Q: How does the starting nanobody sit on its target, an AcrIC5-like domain-containing protein?

Target sequence: MKRFNEEFEINQDLMDTIASYMDDDKREHVHFELAPCTCEEFIRRYLELDPDFEDLLYQEFGIEV

Starting nanobody: QVQLQESGGGLVQAGGSLRLSCAASGSTFSEQLLGWYRQAPGKQRELVAAITRSGNLIYANSVKGRFTISRDNAANTVYLQMNSLKPEDTAVYYCNVIIVRSLGDADKYWGQGTQVTVSS

Predicted structure:
């Protein structure tokens, strides 16, 4: 299991897969608001808009924020 | 490189309508985030309307029901139809394209802006 707060190797395929589970409107809102930003900054902001997604990150990807 | 050119701004009386256009060159609109922002004097630039990569539409609450964003992929152009204009809509309007590579990793492109002035 990888902790999000600990830097770990994240590749493009993983990020694309995570993005595919996000709500489209909320994901793109964060891009309009923050991009360019780090992946960590993006995901932390997204979780403010969609708190239930934290459980999905753990269940599907083994990622704890 | 993506280059954006806005047009359609001007002076209009309250209650009137304007249609803004933004023509893009150097890239196609497919799978890109398309938006209109505005900035009034002394205020921060704010998102007005957007089209997501899946085609969903986003509007600021202050313009819902009055403004409509649309696109014409064949013309590589995005539009903002502005109806029932109010003096509070007075601002410079900017076209924006975001090319996303990954979560947070993106390039933003801006037009030079077009002035919209709504008189009472």

A: Every structure and outcome here is a computational prediction, and none comes from an assay. In the binder's CDR3 loop, L103 nestles among target I18, A19, M22, R27, F42 and I43. Binder Y37, L47, A50 and I98 gather around target F32, while CDR2 faces the acidic target residues D24, D25 and E28.

Q: Each mutant is built on the best design so far, the incumbent, and compared with it. Binder T52 rests against target E28. Does T52R reduce predicted binding?

A: Yes, the model has it reducing binding, and the start remains the incumbent. The arginine makes a salt bridge with target D25 and a hydrogen bond to the backbone of target D24, while binder S54 loses its bond to D24. The charges are complementary, so these contacts do not readily explain the drop.

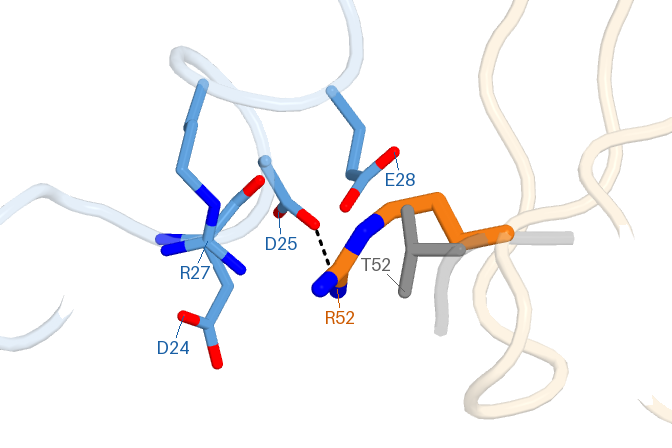
T52R beside target D24, D25, R27 and E28, with the old side chain gray, the new one orange and target residues blue. Each close-up shows one of several predicted models, with close polar atoms joined by dashes; a bond that most other predictions lack is treated as absent in the text.

Q: Binder G104 hydrogen-bonds through its backbone to target H31 and C37, I58 grazes target D25, and F29 and L57 make no lasting contact. Which way do F29I, L57I, I58L and G104A together shift predicted affinity?

A: Downward; affinity is expected to drop. The mutant has no reliable modelled placement on the target, so no single mutation can be blamed.

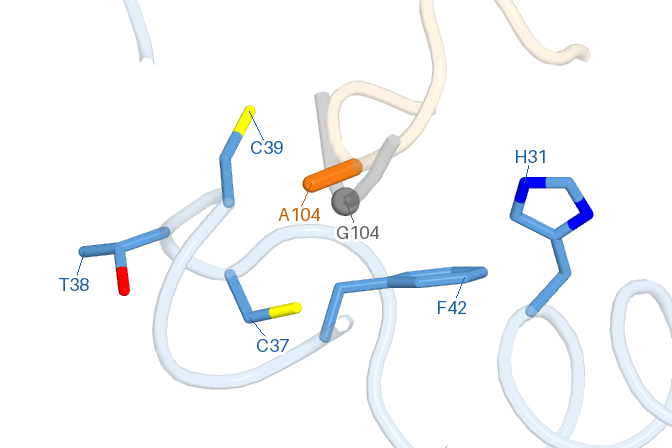
G104A with target H31, C37, T38, C39 and F42.

Q: Binder T52 touches target E28, and the R101 backbone bonds to target Q12. S102 skims target Q12, M15 and H31, and A106 skims target A35 and P36. Would T52V, R101Y, S102K and A106E be expected to raise or lower binding?

A: Lower it, the prediction says. How this mutant docks is uncertain, which leaves the cause open.

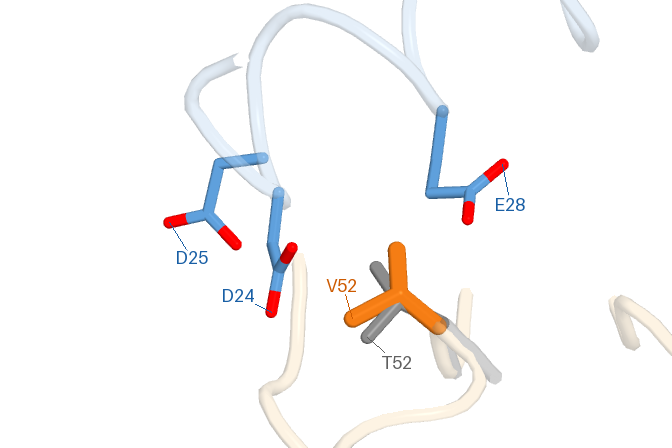
T52V, overlaid on the incumbent's pose, with target D24, D25 and E28.

Q: Binder S54 and N56 hydrogen-bond to target D24 and D25 respectively, L103 fills a largely nonpolar pocket, and G104 bonds to target H31 and C37. Is modelled binding diminished with S54Y, N56V, L103V and G104D?

A: Yes, modelled binding is greatly diminished, and no dependable pose emerges. Valine may underfill the pocket and aspartate may bury a charge beside it, but the four effects cannot be separated.

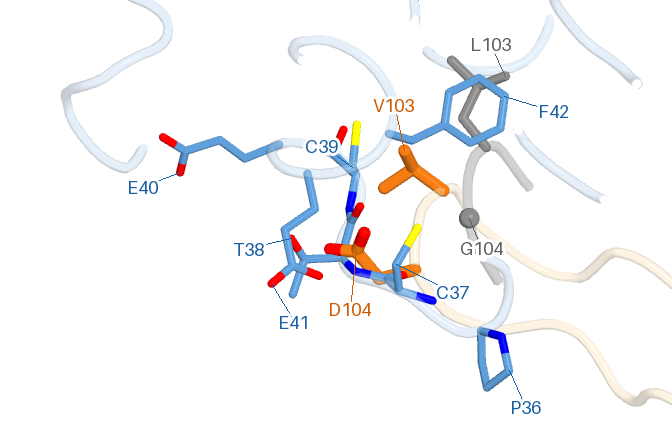
L103V and G104D, overlaid on the incumbent's pose, with target residues P36 through F42.

Q: The backbone of binder R101 bonds to target Q12, and that of G104 to target H31 and C37. True or false: R101K with G104A strengthens predicted binding.

A: True, predicted binding improves, and this mutant becomes the incumbent. A104 keeps the backbone bond to target C37, loses the one to H31, and sets its methyl group against target C37, C39 and F42. K101 only brushes target Q12. Contacts also shift in CDR2, where binder T52 gains a bond to target D25. Filling a small nonpolar gap plausibly helps, though this pair alone cannot assign the credit.

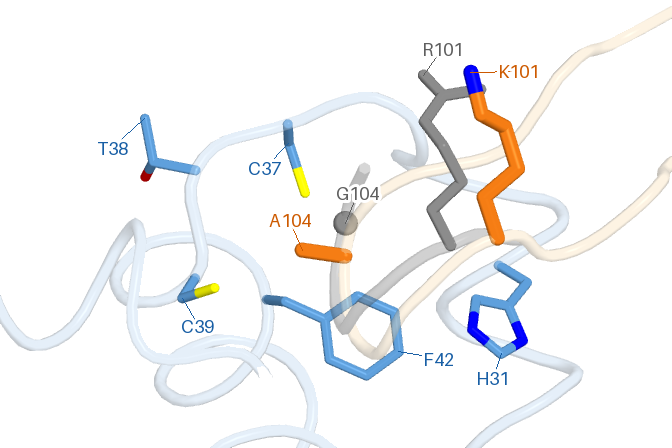
G104A and R101K with target H31, C37, T38, C39 and F42.

Q: Binder K108, in CDR3, hydrogen-bonds to the backbone of target H31, F32 and A35. Would K108P tighten or loosen the modelled grip?

A: Loosen it, and by a lot in the model. Proline lies against target A35 and P36 but cannot donate hydrogen bonds. Losing the lysine's hold on the backbone carbonyls is the likely cost, and proline may also strain the loop.

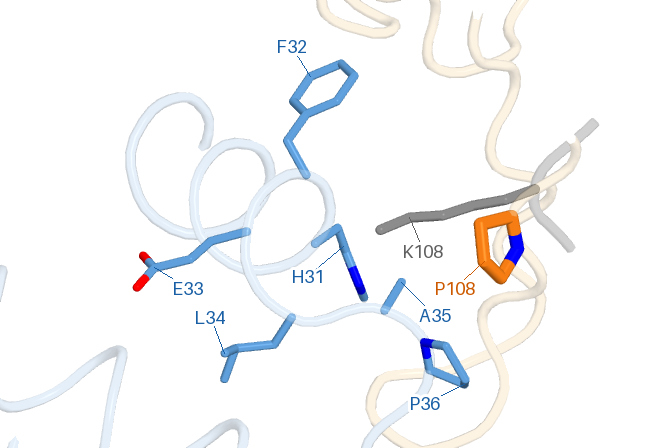
K108P with target residues H31 through P36.

Q: Binder A106 lightly touches target A35 and P36. Does A106P reduce computed binding?

A: Yes, computed binding falls sharply. Proline settles against target H31 and A35, but binder L103 loses target M15, M22 and I43 while gaining R27. A stiffened loop probably pulls the leucine partly out of its pocket.

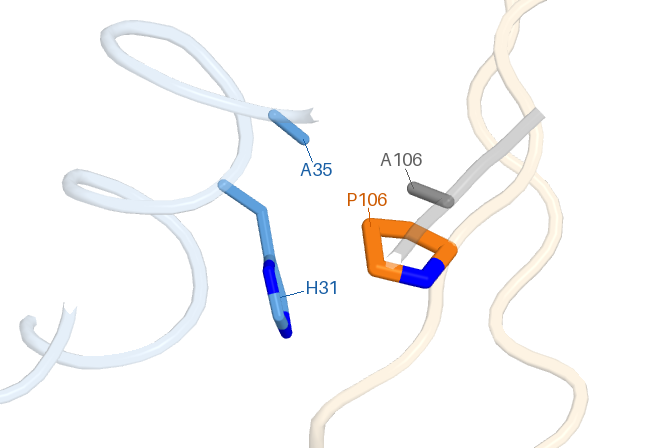
A106P with target H31 and A35.

Q: Binder G35, in CDR1, just reaches target F32, while R53 leans on target E28 and bonds to it through its own backbone. In which direction do G35Y and R53K shift predicted affinity?

A: Steeply downward, in the prediction, with no trustworthy pose. Lysine keeps the positive charge, whereas a tyrosine replacing glycine might crowd the space around target F32. That remains a guess, since neither mutation appears alone.

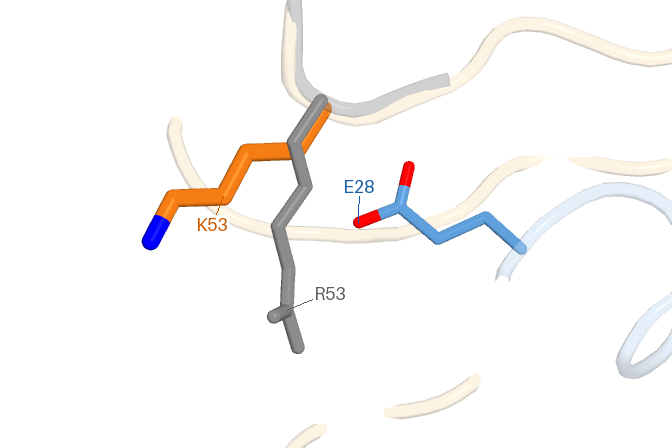
R53K, overlaid on the incumbent's pose, with target E28.

Q: Binder I51, in CDR2, has only a glancing contact with target F32. Would I51R be expected to raise or lower binding?

A: Neither; predicted binding stays about the same, and the incumbent stands. Arginine makes the same marginal contact, apparently too far from the target's acidic residues to use its charge.

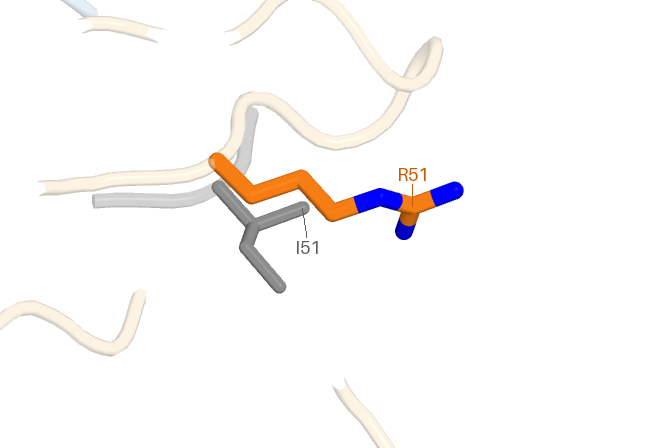
I51R, with no target residue near enough to be drawn.

Q: Is predicted binding diminished when that same isoleucine, at the fringe of target F32, shrinks in I51V?

A: No, predicted binding is essentially undiminished, though the mutation is not kept. Valine also hardly meets target F32, suggesting that this side chain contributes little to the interface.

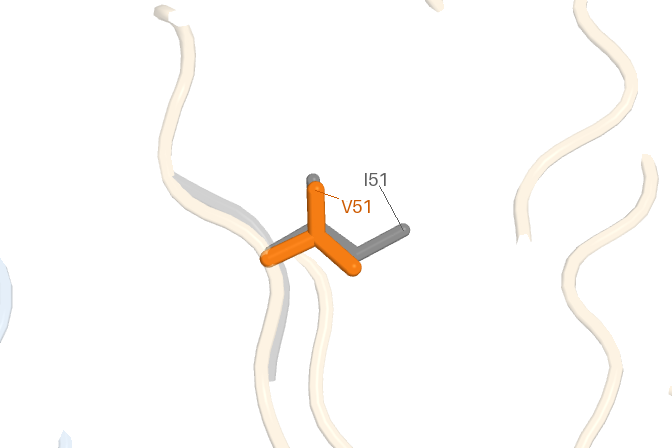
I51V, with no target residue within drawing range.

Q: Binder R53 contacts target E28, and K108 bonds to the backbone of target H31, F32 and A35. True or false: R53Y with K108I strengthens modelled binding.

A: False; modelled binding gets much weaker, and the docking is unresolved. Two positive charges facing an acidic target are gone. Isoleucine, like proline, cannot replace the lysine's hydrogen bonds, although R53Y may share the blame.

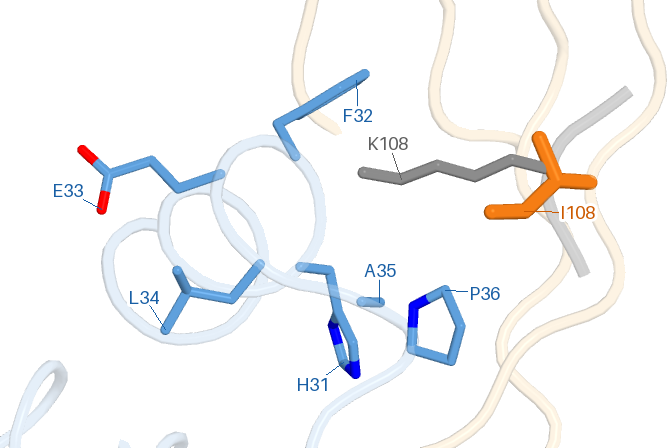
K108I with target residues H31 through P36.

Q: Binder S102, next to L103, grazes target D16 and H31. Would S102G tighten or loosen the predicted grip?

A: Tighten it, according to the model, so S102G joins the incumbent. Glycine has the same faint contacts, but binder L103 now also reaches target C39. A more permissive backbone may let the leucine seat better.

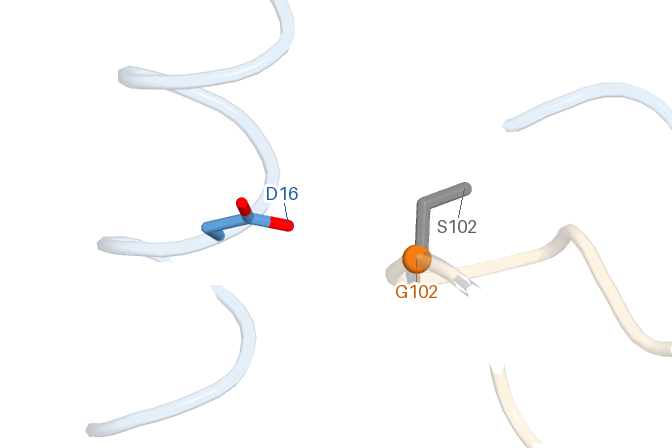
S102G with target D16.

Q: Binder T52 bonds to target D25 and touches E28, I58 lies against target H29 and F32, and T28 and F29 in CDR1 have no stable contact. Do T28S, F29V, T52R and I58L reduce predicted binding?

A: No, they increase predicted binding, and all four carry forward. R52 forms a salt bridge with target D25, bonds to its backbone and still touches E28. L58 keeps target H29 but leaves F32, and binder N56 replaces S54 as a hydrogen-bond partner of target D25. The salt bridge may help, yet T52R alone fares worse in the starting design despite forming it. Either its value depends on the surrounding sequence, or the other mutations supply the gain.

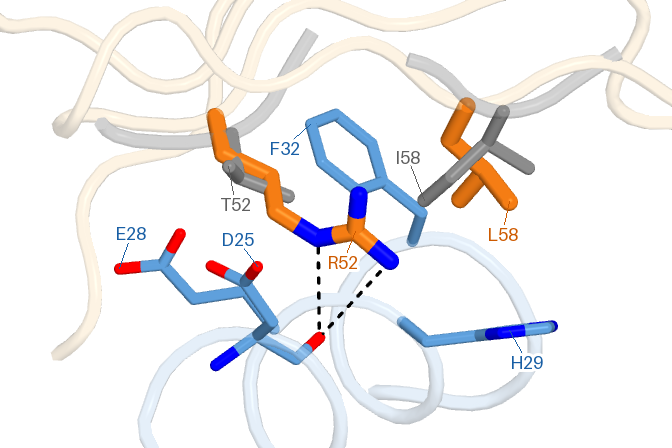
T52R and I58L with target D25, E28, H29 and F32.

Q: Binder N56 bonds to target D25, which S54 skims; L58 rests on target H29, and I51 grazes target F32. Which way do I51V, S54G, N56D and L58Y move computed affinity?

A: Downward; computed affinity drops a long way. D56 puts a negative charge beside target D25, and binder R52 loses its bond to that residue's backbone. Y58 scarcely reaches target H29, G54 has no regular contact, and V51 stays marginal. Charge repulsion is a likely contributor, perhaps along with the lost packing.

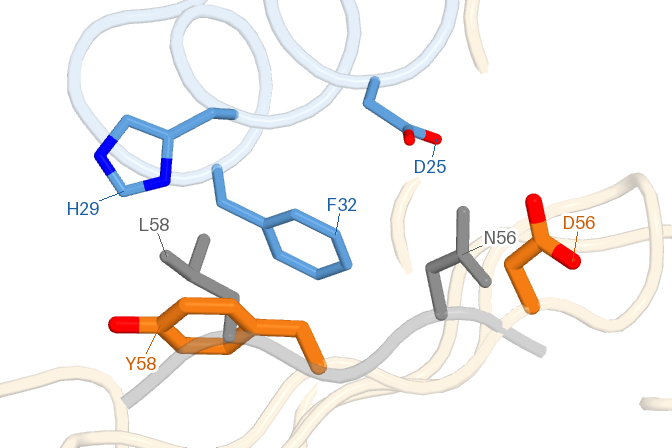
N56D and L58Y with target D25, H29 and F32.

Q: Binder I98 sits on target F32, A104 on target C37, C39 and F42, and K108 holds the target backbone, while V29 makes no lasting contact. Would V29F, I98R, A104G and K108S be expected to raise or lower binding?

A: Lower it greatly, the model indicates. R98 trades packing with target F32 for a bond to the backbone of target A35. G104 retains only its backbone bond to target C37, and neither S108 nor F29 engages the target. The losses at three CDR3 positions probably add up.

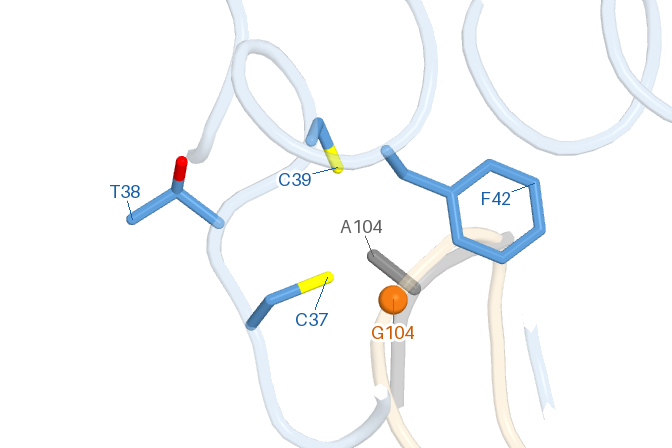
A104G with target C37, T38, C39 and F42.

Q: Binder S28, Q32 and L57 lack steady contacts, whereas A104 is tucked against target C37, C39 and F42. Is predicted binding diminished with S28I, Q32N, L57P and A104G?

A: Yes, predicted binding is heavily diminished. The first three positions stay off the interface, and the alanine's packing disappears. Binder L47 also loses target F32, and L103 loses target M15 and a backbone bond to H31. A104G is a suspect, but proline could also distort CDR2.

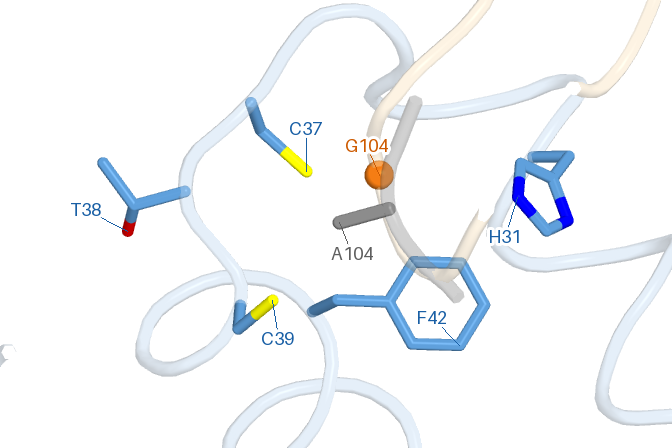
A104G with target H31, C37, T38, C39 and F42.

Q: True or false: A104G alone, removing the methyl that touches target C37, C39 and F42, strengthens modelled binding.

A: False; modelled binding gets far weaker. Binder G104 and G102 gain backbone bonds to target H31, but L103 loses its own, and gives up target M15 and C39 for R27. This isolates the alanine's importance in the incumbent. Its methyl likely both fills a gap and helps position the neighbouring leucine.

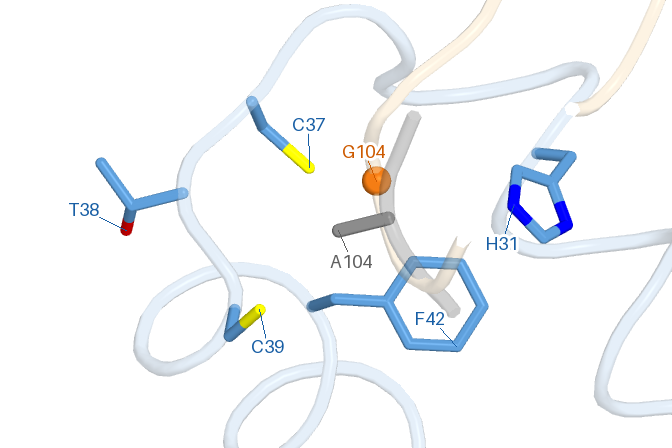
A104G amid target H31, C37, T38, C39 and F42.

Q: Binder A50 lies against target F32, which I51 grazes; A104 occupies the gap by target C39 and F42, and A106 skims target A35 and P36. Would A50S, I51G, A104F and A106L tighten or loosen the predicted grip?

A: Loosen it severely, the prediction says, with no convincing pose. Phenylalanine may be too large for a gap that suits alanine, though the other mutations could also be responsible.

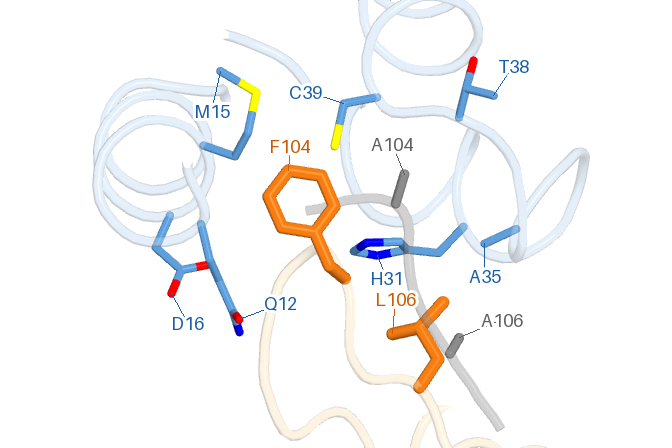
A104F and A106L, overlaid on the incumbent's pose, with target Q12, M15, D16, H31, A35, T38 and C39.

Q: Which design comes out best overall?

A: The one carrying T28S, F29V, T52R, I58L, R101K, S102G and G104A. It is predicted to bind far better than the start, and its interface is modelled with confidence.

Final sequence: QVQLQESGGGLVQAGGSLRLSCAASGSSVSEQLLGWYRQAPGKQRELVAAIRRSGNLLYANSVKGRFTISRDNAANTVYLQMNSLKPEDTAVYYCNVIIVKGLADADKYWGQGTQVTVSS

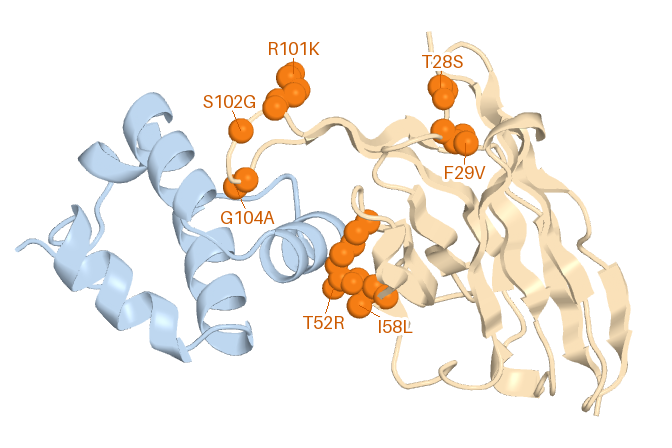
The whole final complex, with the target pale blue, the binder pale orange and side chains that differ from the start as orange spheres.

Q: What does this target want from a binder?

A: The predictions favor a CDR3 that seats L103 among target M15, A19, M22, C39, F42 and I43. That leucine does best flanked by glycine at 102 and alanine at 104, which adds compact nonpolar packing while its backbone pairs with target C37. Lysine at 108 supplies hydrogen bonds to the backbone of target H31, F32 and A35.

The favored design also surrounds target F32 with nonpolar side chains from binder L33, L47, A50 and I98, with Y37 bonding to its backbone. In CDR2 it offers positive or hydrogen-bonding groups: R52 and N56 meet target D25, and the R53 backbone meets target E28. Binder position 51 tolerates valine or arginine.

The clearest things to avoid are glycine at 104 and proline at 106 or 108. Combined mutants argue less directly against a negative charge near target D25, a smaller residue at 103, and a bulky or charged one at 104.